# Mutating a minibinder against serine/threonine-protein kinase PK-1

The target was serine/threonine-protein kinase PK-1 from unclassified Actinomycetota, possibly a single domain of it.

Target sequence: MGEGQVYKQDPAPGEQPNRGDTVSYWVSRGRRQTEVPDLGGKSQAEAQAALSAAGLELGSVIPEQSATVPAGLVIRQDPPAGQQVEKGSSVNIVVSTGPPPTPTPTPSPSASEVQVPNVYGMPSSLAERELSAVGLLADYRSRTGTGQQPGTVVHVKPDAGTVVSRGSTVVLFIAA

Starting binder sequence: DYIYEKFMEIIEEIKKYAKVEIVEDEDGNVTYIINDPKSGFFFRIKEEDMDDPKELEYLKIFLDHLKNQ

A model of the two together, with the target as the first chain:
Amino acid sequence: MGEGQVYKQDPAPGEQPNRGDTVSYWVSRGRRQTEVPDLGGKSQAEAQAALSAAGLELGSVIPEQSATVPAGLVIRQDPPAGQQVEKGSSVNIVVSTGPPPTPTPTPSPSASEVQVPNVYGMPSSLAERELSAVGLLADYRSRTGTGQQPGTVVHVKPDAGTVVSRGSTVVLFIAA
Amino acid sequence: DYIYEKFMEIIEEIKKYAKVEIVEDEDGNVTYIINDPKSGFFFRIKEEDMDDPKELEYLKIFLDHLKNQ
Repeated sequence: MGEGQVYKQDPAPGEQPNRGDTVSYWVSRGRRQTEVPDLGGKSQAEAQAALSAAGLELGSVIPEQSATVPAGLVIRQDPPAGQQVEKGSSVNIVVSTGPPPTPTPTPSPSASEVQVPNVYGMPSSLAERELSAVGLLADYRSRTGTGQQPGTVVHVKPDAGTVVSRGSTVVLFIAA
Repeated sequence: DYIYEKFMEIIEEIKKYAKVEIVEDEDGNVTYIINDPKSGFFFRIKEEDMDDPKELEYLKIFLDHLKNQ
């Protein structure tokens, strides 16, 4: 059961191999334990204070969205409340950033989905700007044998009018 | 060993988004600290704990947060 023995301590009381009376060095007397406090629902500052009072350290403060825990309050912790740990141990907290954006009561416009604009026949630089204006990214492929002026968009994928998520990549096929 | 290597890989990726601070105390204990420059969130870990898969999971979550804000 005992702990591994690390030799550190006050002046070696006698436990030195050849000297008698030594030192109980570093006989580890067991590390002092403390109970992890319940941090749920506390602010970061309150959690820090509770940890300090228990002889613990604040570890990481990690973000997570929550529909039920208000922004700024602890959702959960690790180790969990009630666990016995050594004093000086770190406790991580996961802190709410608030609910995910709610789409509903606001007619406020930022749709998470957009339609692919019709960029057929545009120069590739203009097509890219049109895509960027609606929140889309461009990727490029060359096509030969199209009969169109080089640099012109001859095909898009997905097709114009397709509903995609904002931030999606649209492949522009460019006349070579 | 494998967990530690994954830790260091993710920390290198994090450097693209946030400053990684390395602090050594008088006893030689090393702590890594990553502050999100846009919020009060931070990740803090002692090097001796960088073999804990649960801490690696938290680091991955923190990186994802930095990439998506």

All structures and binding effects described here came from computation, not measurement.

## Y58E

The binder mutation Y58E sharply lowered predicted affinity. In the binder's second helix, Y58 had rested against target I62 and D78, whereas the mutant could not be placed reliably on the target. Glutamate probably covered I62 poorly and brought a like charge near D78. The starting design remained the parent sequence.

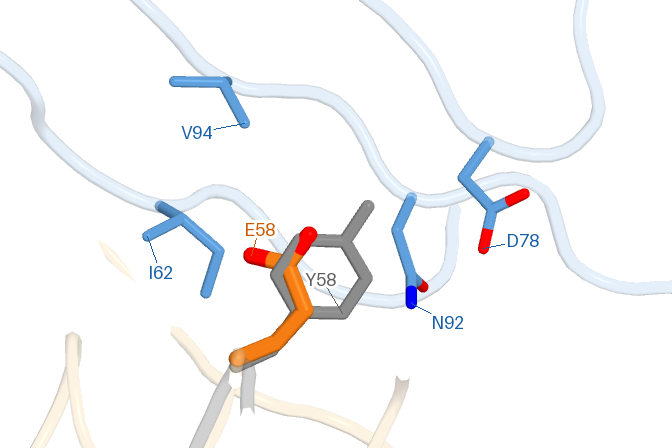
Y58E near target I62, D78, N92 and V94, with the old side chain in gray, the new one in orange and target residues in blue. Each close-up shows one of several predicted models, with close polar atoms joined by dashes; some don't hold up in repeat predictions, and the text doesn't count them.

## F41K

F41K was predicted to weaken binding greatly. On the binder's third strand, F41 had touched target V61, I62, P63, V95 and T97. With lysine, no dependable complex emerged, suggesting that this largely nonpolar patch suited a ring better than a flexible, charged chain. F41 stayed.

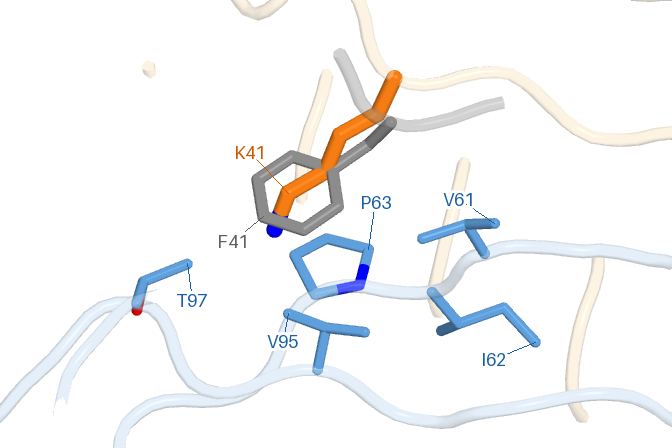
F41K overlaid on the parent pose, beside target V61, I62, P63, V95 and T97.

## F42P

The modelled interface for F42P was far worse than that of the parent sequence. Binder F42 had lain along target L58 through V61 and shared a backbone hydrogen bond with V61. Proline lacks an amide hydrogen and fits strands poorly, which may explain why the mutant had no convincing binding mode. It was dropped.

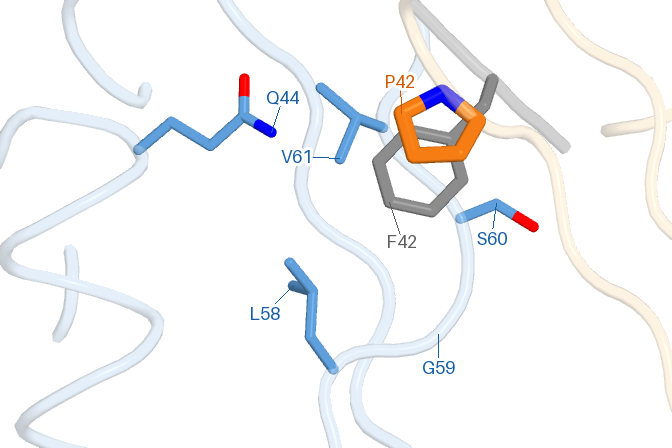
F42P overlaid on the parent pose, beside target Q44 and L58 through V61.

## F42V and F43L

When the binder took on F42V and F43L, its expected engagement was severely impaired. The original rings had together covered target L58 through V61, with F43 against S60, and the mutant's placement was uncertain. Smaller side chains may have covered too little, though neither mutation was tested alone. Neither was kept.

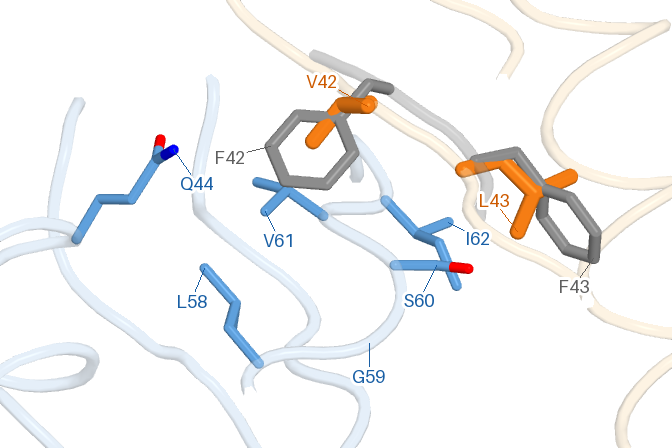
F42V and F43L overlaid on the parent pose, beside target Q44 and L58 through I62.

## F41H

What F41H did to predicted binding was weaken it greatly. Where phenylalanine had fitted against target V61, I62, P63, V95 and T97, histidine gave no trustworthy arrangement. Together with F41K, this suggested that the patch needed hydrophobic bulk, which a smaller, polar ring could not supply. F41 was retained.

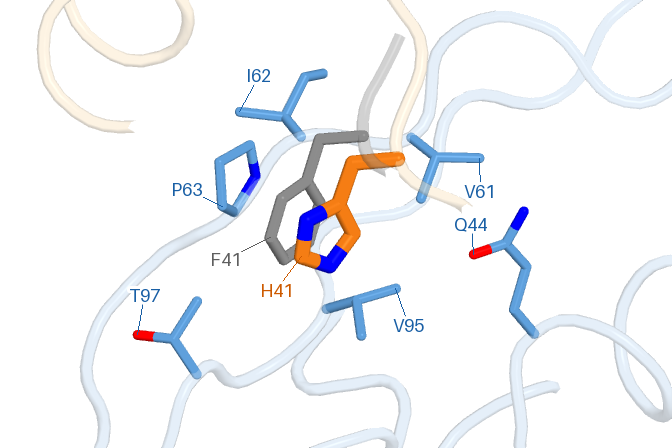
F41H near target V61, I62, P63, V95 and T97.

## F43M and I61L

With F43M and I61L, predicted affinity improved greatly. On the binder's strand, M43 kept the contact with target S60 and added I62. On its helix, L61 kept target I62 and added E64. Binder R44 also gained a hydrogen bond to the backbone of target G59, while binder Y58 lost its packing against target D78.

Flexible methionine and differently branched leucine may have fitted better around target I62, but their contributions could not be separated. This mutant became the parent sequence.

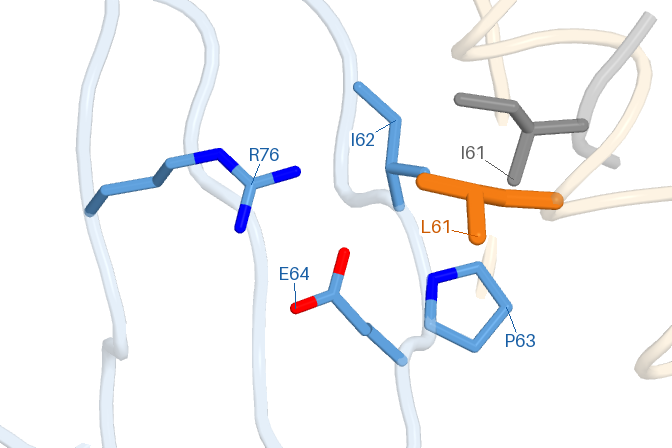
I61L near target I62, P63, E64 and R76.

## D52K

In the computational screen, D52K was predicted to strengthen binding. This binder loop position made no lasting target contact before or after the charge reversal, so the contacts did not explain the gain. K52 was carried forward.

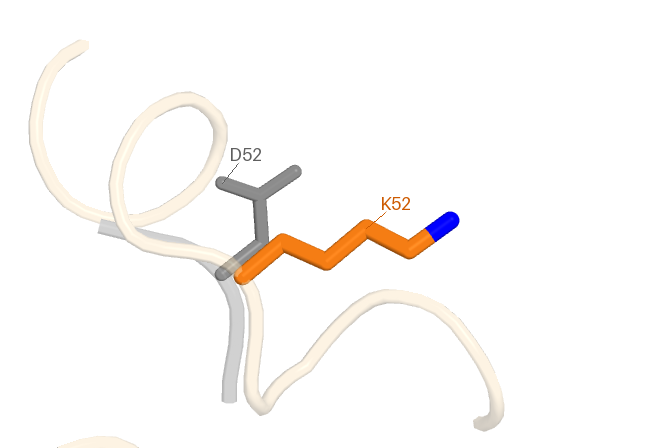
D52K, with no target residue close enough to be drawn.

## D1S, K6E and H65F

The computed interface for D1S, K6E and H65F was better than that of the parent sequence. Binder positions 1 and 6 had no steady contact with the target in either form. In the second helix, H65 had touched only target P63, while F65 also reached T97. The larger, nonpolar ring plausibly helped, although it was not tested alone. All three mutations joined the parent sequence.

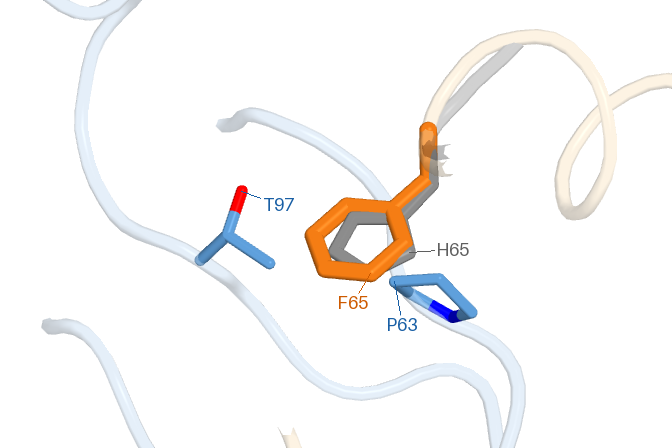
H65F near target P63 and T97, with the previous binder overlaid on the new pose.

## E24K, M43F and L61I

Once the binder took on E24K, M43F and L61I, its predicted engagement was impaired. Position 24, on the first strand, had no persistent target contact either way. The two reversions cost position 43 its contact with target I62 and position 61 its contact with target E64.

Three other contacts present by then also disappeared: binder E57's salt bridge to target R76, binder Y58's packing against target V94, and binder F65's against target T97. This suggested that M43 and L61 together helped seat the helix, though an effect of E24K could not be excluded. The parent sequence stood.

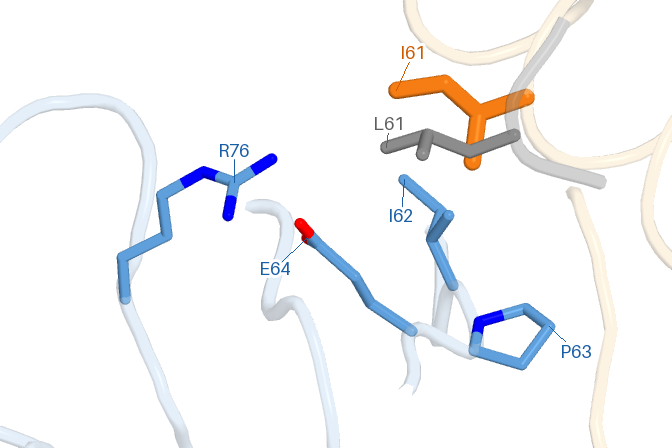
L61I near target I62, P63, E64 and R76.

## E55N

The effect of E55N on modelled binding was to weaken it. From the binder's second helix, E55 had hydrogen-bonded to target N92, but asparagine, perhaps too short, held no steady contact. New packing between binder F42 and target S60 evidently did not compensate, and E55 stayed.

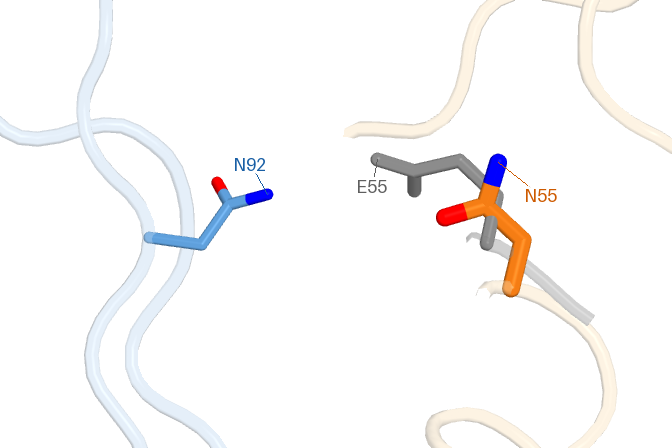
E55N near target N92.

## K54R and E55K

For K54R and E55K, predicted affinity worsened. Binder R54 kept the lysine's packing against target D78, both new residues formed salt bridges with D78, and binder F42 picked up target S60. However, position 55 lost its hydrogen bond to target N92, and binder E57 lost its bridge to target R76. The added charge pairs appeared to be worth less than the interactions they displaced, and the mutant was discarded.

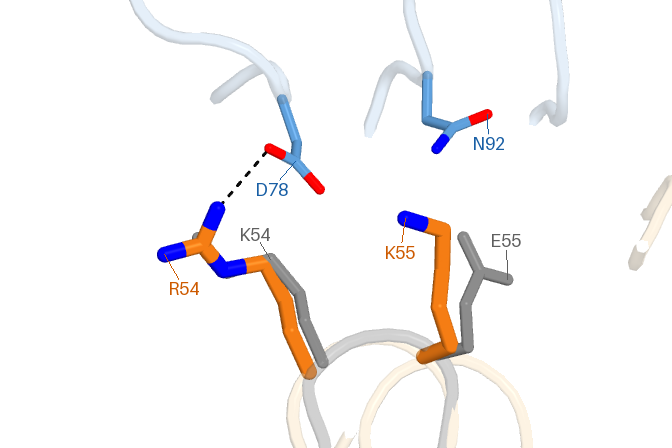
K54R and E55K near target D78 and N92.

## E55Q and F65V

E55Q with F65V was predicted to weaken binding greatly. Binder Q55 only grazed target N92, where glutamate had made a hydrogen bond, and V65 kept target P63 but fell short of T97. Glutamine matches glutamate in length, so the N92 bond may have depended on the carboxylate as well as on reach. Either mutation could have driven the decline, and neither was kept.

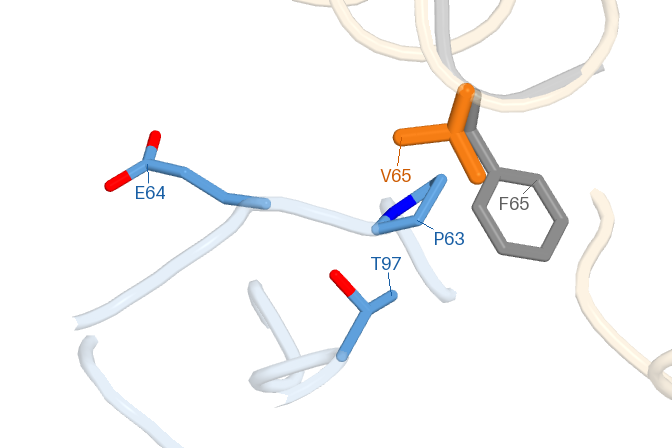
F65V near target P63, E64 and T97, with the previous binder overlaid on the new pose.

## K54F and E57L

The modelled interface for K54F and E57L was far worse than that of the parent sequence. Binder K54 had leaned on target D78 and binder E57 had paired with target R76, but neither replacement held a contact. Binder L61 also lost target E64. Nonpolar side chains probably suited this charged area poorly, and the parent sequence was unchanged.

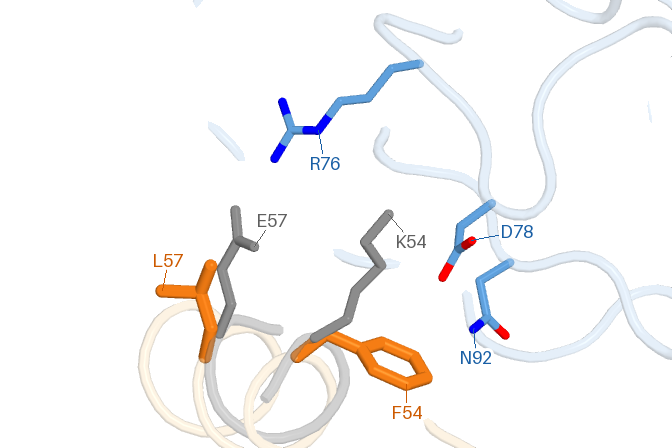
K54F and E57L near target R76, D78 and N92.

## F42R, M43H and K54H

When the binder took on F42R, M43H and K54H, its expected engagement fell steeply. The original residues had contacted target V61, S60 and I62, and D78, respectively, while the mutant yielded no reliable complex. More polar side chains may have disrupted packing along the strand, although K54H could also have contributed. None was carried forward.

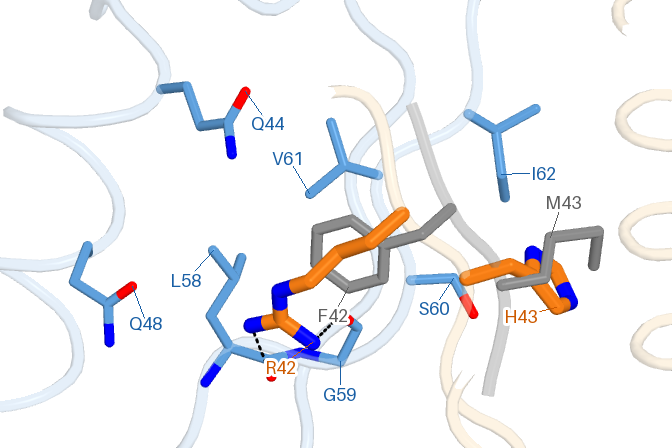
F42R and M43H near target Q44, Q48 and L58 through I62.

## Y58K, L61N and F62S

What Y58K, L61N and F62S did to computed binding was weaken it greatly. In the parent sequence, Y58 now touched target I62, D78, N92 and V94 and hydrogen-bonded to D78. Binder L61 met target I62 and E64, and binder F62 covered target P63. The mutant could not be positioned with confidence, probably because its helix had lost much of its hydrophobic face. It was set aside.

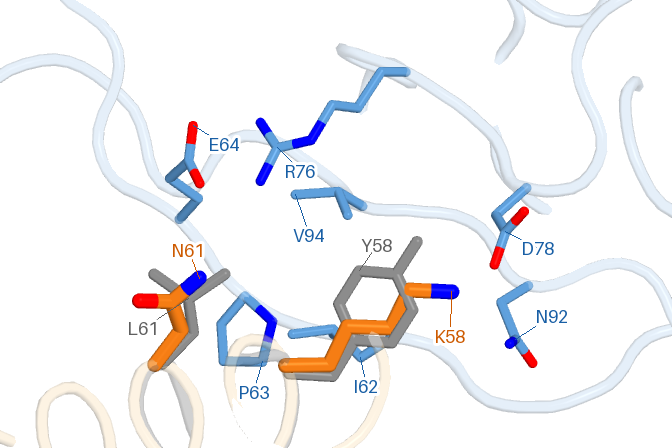
Y58K and L61N overlaid on the parent pose, beside target I62, E64, D78, N92 and V94.

## What the predictions favored

The best design carried D1S, K6E, F43M, D52K, I61L and H65F. It was predicted to bind far better than the starting design, with a confidently modelled interface.

Final binder sequence: SYIYEEFMEIIEEIKKYAKVEIVEDEDGNVTYIINDPKSGFFMRIKEEDMDKPKELEYLKLFLDFLKNQ

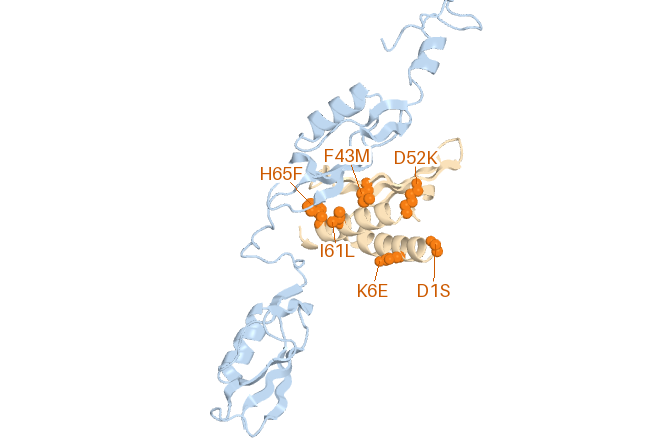
The final complex, with the target in pale blue, the binder in pale orange and the mutated side chains as orange spheres.

The predictions favored a binder strand and helix that together covered target I62 and P63. On the strand, this meant a hydrophobic ring at F41, a backbone at F42 able to bond with target V61, and flexible M43, with R44 hydrogen-bonding to target G59 and S60. On the helix, it meant aromatic Y58, F62 and F65 alongside aliphatic L61, although of these only position 58 was tested alone.

Around that core, the predictions preferred charged binder residues: K54 against target D78, E55 bonded to target N92, and E57 paired with target R76. They disfavored proline in the strand, polar or charged replacements in the core, nonpolar residues at 54 and 57 together, and extra salt bridges to target D78 gained at the expense of the N92 and R76 contacts.